Client: How does an antibody grip a surface that mixes acidic side chains, exposed strand backbone and small hydrophobic patches? That is the problem posed by this site on the ribosomal processing cysteine protease Prp from Eubacteriales.

The target is: MIQITIYKKPDNQYKGFQVIGHADSVEEGADLVCCSVSVLTINLVNSLDTFTDDEFEVTEQEELGLVQVTFKNPLSDKALLLMDSFDLGVHSIEEQYDIWLKVITREV

The starting Fv is: VH: QVQLVQSGAEVKKPGSSVKVSCKASGGTFDDYSYHWVRQAPGQGLEYLGYIWPFNDFTNYNEKFKGRVTITADKSTSTAYMELSSLRSEDTAVYYCARDGPSKGNNKLAYWGQGTMVTVSS VL: DVVMTQSPLSLPVTLGQPASISCRSSQSLEGPFLLKYLYWFQQRPGQSPRRLIYKVSDRDSGVPDRFSGSGSGTDFTLKISRVEAEDVGVYYCMQSRHDPYTFGQGTKLEIK

Consultant: Every structure and binding verdict here comes from computation, not measurement. Numbering is sequential along each chain. Antibody residues carry HC or LC, for heavy or light chain; unprefixed residues are the target's. The parent is the best design so far.

Client: Is HC Phe54Tyr + LC Leu34Tyr + LC Arg97Met predicted to bind less or more avidly than the start?

Consultant: About equally, so the parent stays. Both tyrosines keep their predecessors' contacts, HC Tyr54 with Tyr7, Lys15 and Val108, and LC Tyr34 with Asn46. LC Met97 gives up a salt bridge to Glu62, apparently affordable in this combination.

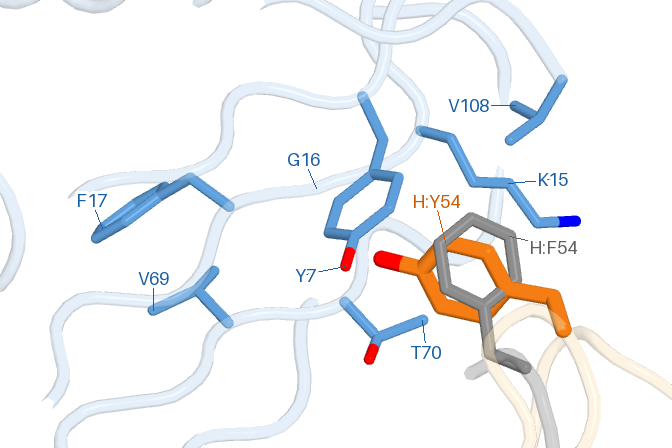
HC Phe54Tyr near Tyr7, Lys15 and Val108, with the old side chain gray, the new one orange and target residues blue. In every panel, a dashed line is a polar contact in that particular model; a bond that most other predictions lack is treated as absent in the text.

Client: With HC Tyr32Asp + LC Phe33Leu + LC Asp99Ser, is binding tightened or loosened?

Consultant: Tightened, by prediction, making this the parent. LC Ser99 removes a negative charge near Glu63 and rests against Gln61. HC Asp32 replaces packing against Lys72 with a salt bridge, while LC Leu33 loses Val67 but still covers helix residues Ile42 and Val45. Better charge matching may contribute, though no substitution is isolated.

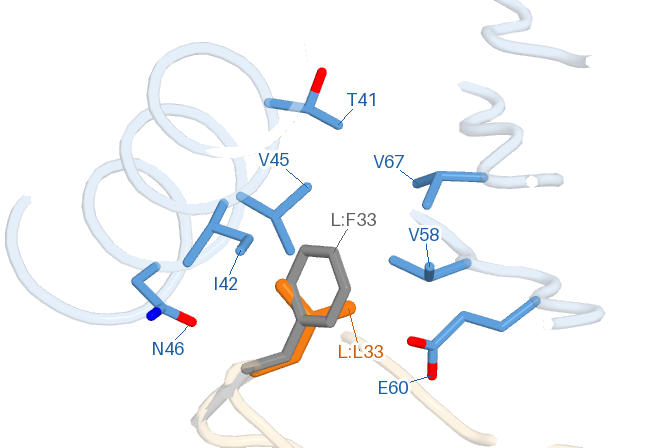
LC Phe33Leu beside Ile42, Val45, Glu60 and Val67.

Client: Would HC Lys103Pro + LC Leu33Gly + LC Leu34Thr be worth keeping?

Consultant: No, predicted binding declines. In CDR-H3, proline cannot reproduce the lysine's hydrogen bonds to the backbone of Asp49 and Thr52. In CDR-L1, glycine uncovers Ile42 and Val45. A new hydrogen bond from LC Thr34 to Asp49 seems insufficient compensation.

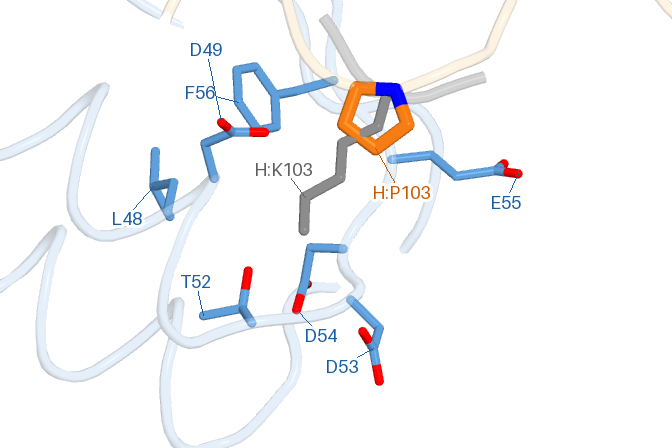
HC Lys103Pro near Asp49, Thr52, Glu55 and Phe56.

Client: Does HC Phe57Gly + LC Leu35Tyr + LC Tyr101Leu bind less or more avidly than the parent?

Consultant: Far less avidly, as modelled. HC Gly57 abandons Ile20 and Leu66, and LC Leu101 loses a glancing contact with Thr59. LC Tyr35 reaches beyond Val58 to Val45 and Asp49, but hydrogen bonds to Tyr7 and Glu57 disappear elsewhere. Lost hydrophobic cover is one plausible cause.

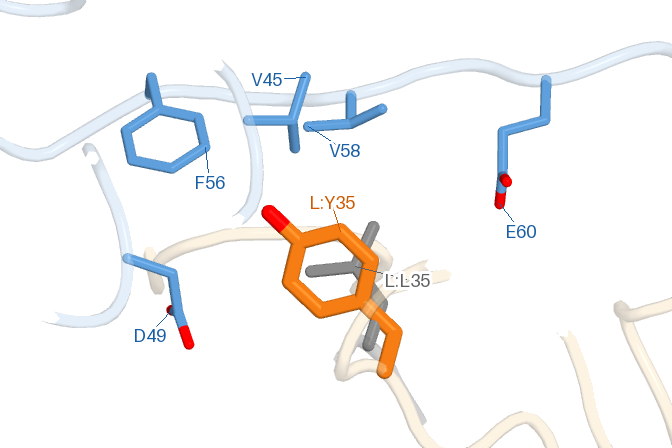
LC Leu35Tyr among Val45, Asp49 and Val58.

Client: Does LC Pro32Val + LC Leu34Thr + LC Ser99Tyr tighten or loosen binding?

Consultant: Seemingly neither, in the prediction, so the parent stands. LC Val32 preserves contacts with Ile42 and Asn46, and LC Tyr99 still meets Gln61. LC Thr34 adds hydrogen bonds to Asn46 and Asp49, perhaps merely replacing bonds to water.

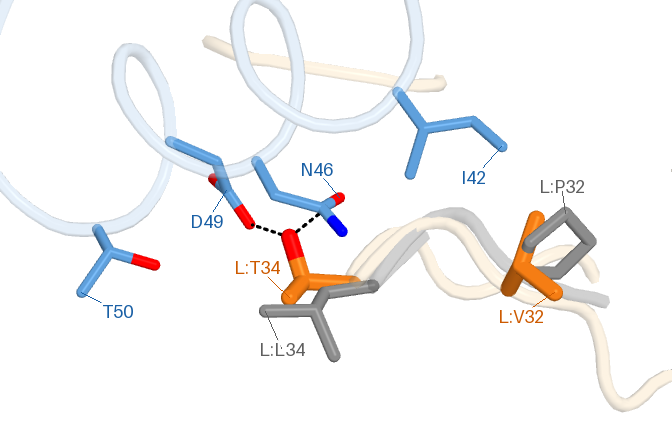
LC Leu34Thr + LC Pro32Val beside Ile42, Asn46 and Asp49.

Client: If HC Asp32Tyr + HC Phe57Leu + HC Lys107Arg were adopted, would it be worth keeping?

Consultant: Yes, computed binding improves, and this candidate becomes the parent. HC Tyr32 trades the Lys72 salt bridge for packing, HC Leu57 keeps Leu66 but loses Ile20, and HC Arg107 repeats lysine's contacts with Glu57, Val58 and Thr59. Elsewhere, HC Asp30 gains a backbone hydrogen bond to Lys15 and HC Tyr50 bonds to Gln61, while other bonds vanish. These exchanges do not clearly explain the gain.

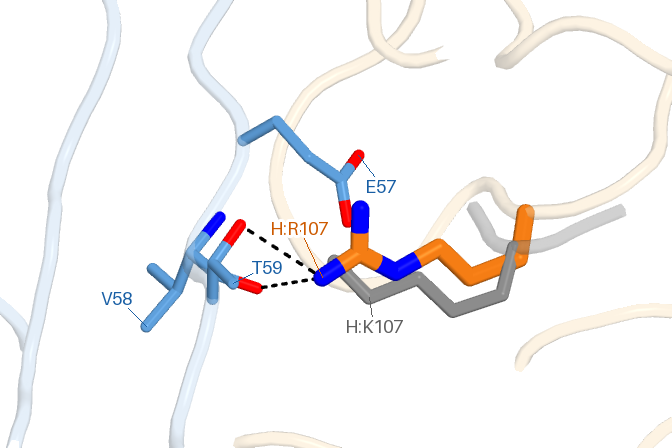
HC Lys107Arg alongside Glu57, Val58 and Thr59.

Client: Should I expect HC Tyr50Lys + HC Phe54Leu + HC Asn106Thr to bind less or more avidly?

Consultant: Far less avidly, the prediction says. HC Lys50 loses the Gln61 bond and only grazes Thr59. HC Leu54 withdraws from Tyr7, Lys15, Gln68 and Val108, and HC Thr106 drops a backbone bond to Glu57. Removing two CDR-H2 rings probably leaves the target's strands poorly covered.

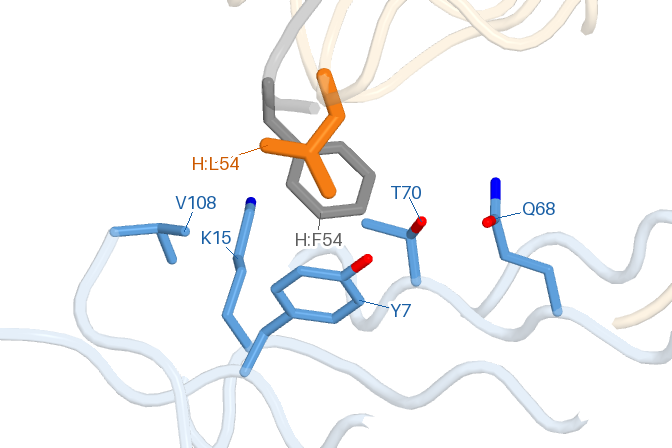
HC Phe54Leu near Tyr7, Lys15, Gln68, Thr70 and Val108.

Client: With HC Asp30Glu + HC Asn59Ser + HC Pro101Tyr, is binding tighter or looser?

Consultant: Looser, by the look of the model. HC Glu30 loses the backbone bond to Lys15, and the shorter HC Ser59 scarcely reaches Gln61. HC Tyr101, like the proline, only brushes Glu55 and Lys72, so its bulk appears to buy nothing.

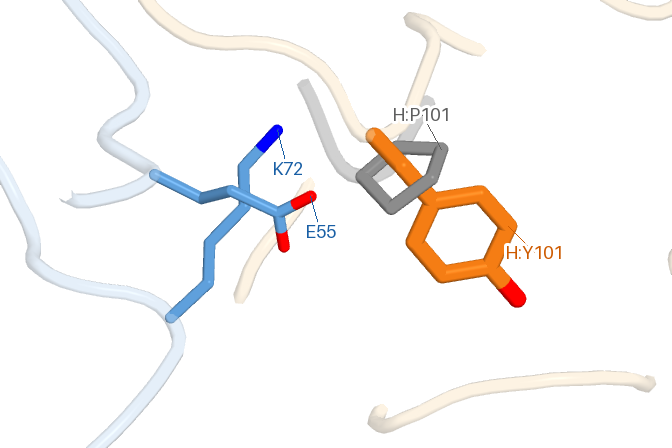
HC Pro101Tyr near Glu55 and Lys72.

Client: Is HC Phe54Met + HC Gly100Tyr + HC Asn105Ile worth adopting?

Consultant: No, expected binding declines. HC Met54 retains Tyr7 and Lys15 but releases Gln68 and Val108, and HC Tyr100 loses glycine's backbone bond to Lys72. Although HC Ile105 settles against Val58, two larger hydrophobic residues may fit CDR-H3 poorly.

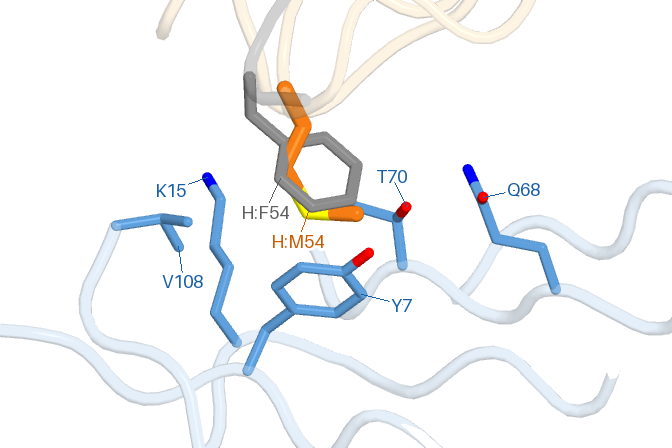
HC Phe54Met with Tyr7, Lys15, Gln68 and Val108.

Client: Would HC Tyr50Trp + HC Phe54Ile + HC Gly104Lys bind less or more avidly?

Consultant: Far less avidly, as computed. HC Trp50 keeps Thr59 but lacks tyrosine's bond to Gln61, and HC Ile54 loses Tyr7 and Gln68. A new salt bridge from HC Lys104 to Asp49 does not rescue the candidate. Both candidates altering HC Tyr50 and HC Phe54 together fall steeply, suggesting that at least one matters greatly.

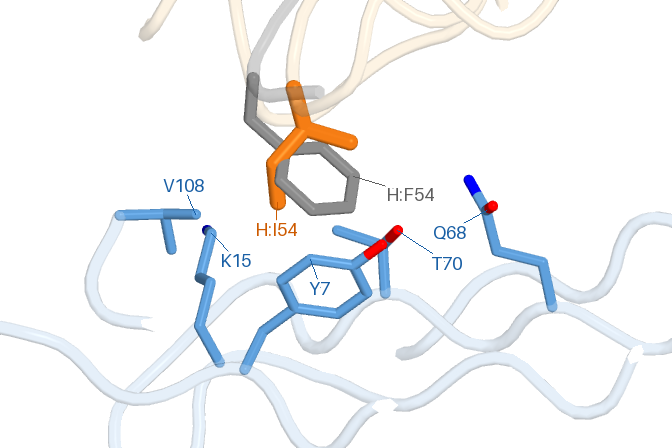
HC Phe54Ile near Tyr7, Lys15, Gln68 and Val108.

Client: Is binding tightened or loosened by HC Tyr32Phe + HC Asn59Ser + HC Gly104Gln?

Consultant: Neither appreciably, by prediction. Packing on Lys72 and Gln61 fades, while HC Gln104 keeps the backbone pairing with Phe56 and adds a hydrogen bond to Asp49. These effects may cancel or each be small. The parent stays.

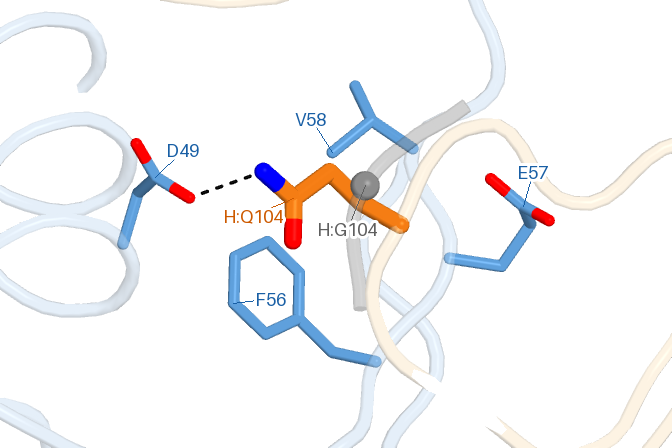
HC Gly104Gln beside Asp49 and Phe56.

Client: Would HC Tyr32Asp + HC Trp52Val + HC Gly100Ala be worth keeping?

Consultant: Not especially; modelled binding barely changes. HC Val52 only skims Glu57, Thr59 and Thr70, which tryptophan engages, and HC Ala100 loses the Lys72 bond. HC Asp32 forms a salt bridge with Lys72 but sits near the like-charged Glu57. The contacts do not explain why so much loss is tolerated.

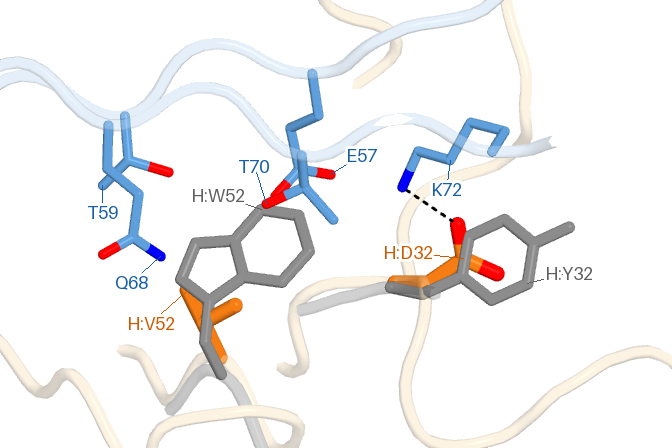
HC Trp52Val + HC Tyr32Asp near Glu57, Thr59, Thr70 and Lys72.

Client: Does HC Phe54Met + HC Pro101Asn + HC Gly104Gln bind less or more avidly?

Consultant: About equally, in the prediction, leaving the parent unchanged. HC Met54 holds Tyr7, Lys15 and this time Val108, HC Asn101 stays peripheral, and HC Gln104 again bonds to Asp49. A ring at HC position 54 thus seems dispensable in this company, so methionine alone may not explain the earlier decline.

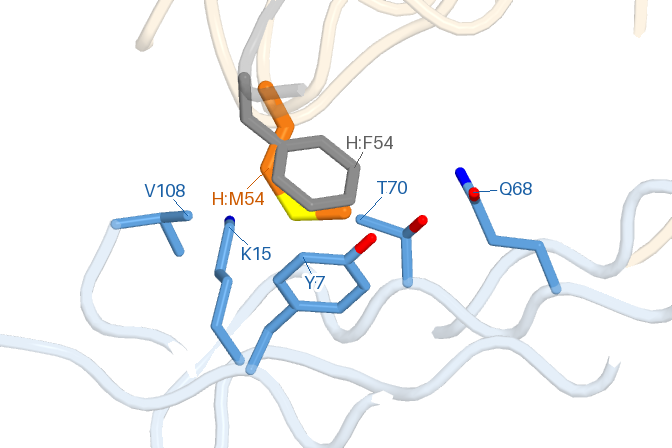
HC Phe54Met among Tyr7, Lys15, Thr70 and Val108.

Client: With HC Ser102Gly + HC Asn106Asp + HC Arg107Lys, is binding tightened or loosened?

Consultant: Tightened, by prediction, giving a new parent. HC Gly102 makes a backbone hydrogen bond to Lys72, which serine only grazes, perhaps because glycine lets the loop turn more freely. HC Asp106 retains the backbone bond to Glu57. HC Lys107 keeps the Glu57 salt bridge and the bond to Val58's backbone, but loses Thr59. The credit belongs to the set.

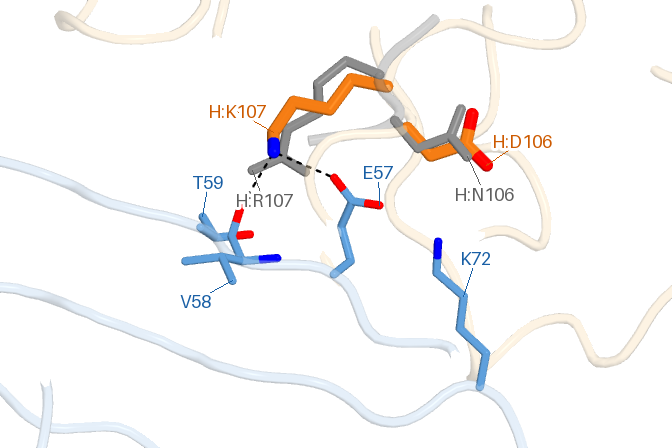
HC Arg107Lys + HC Asn106Asp with Glu57, Val58, Thr59 and Lys72.

Client: Which design ranks highest overall?

Consultant: That last candidate, with predicted binding far better than the start's. Its net substitutions are HC Phe57Leu + HC Ser102Gly + HC Asn106Asp + LC Phe33Leu + LC Asp99Ser.

Its sequence is: VH: QVQLVQSGAEVKKPGSSVKVSCKASGGTFDDYSYHWVRQAPGQGLEYLGYIWPFNDLTNYNEKFKGRVTITADKSTSTAYMELSSLRSEDTAVYYCARDGPGKGNDKLAYWGQGTMVTVSS VL: DVVMTQSPLSLPVTLGQPASISCRSSQSLEGPLLLKYLYWFQQRPGQSPRRLIYKVSDRDSGVPDRFSGSGSGTDFTLKISRVEAEDVGVYYCMQSRHSPYTFGQGTKLEIK

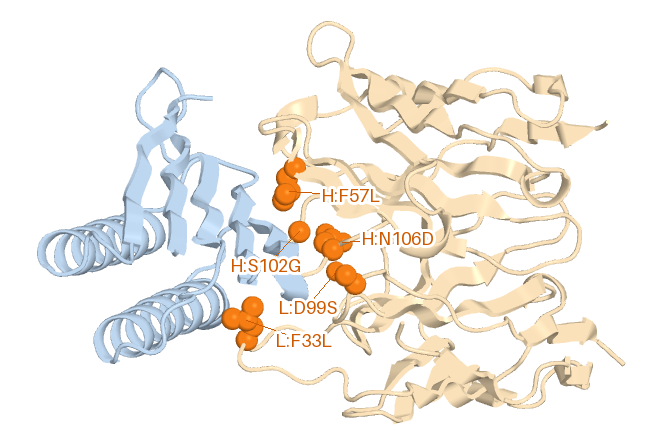
The final complex, with the target pale blue, the binder pale orange and side chains differing from the start as orange spheres.

Client: What does this target want from a binder?

Consultant: The predictions favor a CDR-H3 whose backbone bonds to Phe56, Glu57 and Lys72, with glycine at HC 102, lysine at HC 103 and a positive side chain at HC 107 facing Glu57. Across the strands, they favor HC Tyr50 reaching Gln61, and phenylalanine or a side chain of similar reach at HC 54, covering Tyr7, Lys15 and Val108. Leucine suffices at HC 57 against Leu66 and at LC 33 against the helix, while a neutral LC 99 suits the acidic neighborhood of Glu63.

They disfavor combinations that strip those hydrophobic positions to glycine, put tyrosine at HC 100 or HC 101, or replace HC Tyr50 and HC Phe54 together. Extra bonds to Asp49 accompany no improvement. Because the substitutions come in groups, each positional preference remains an inference.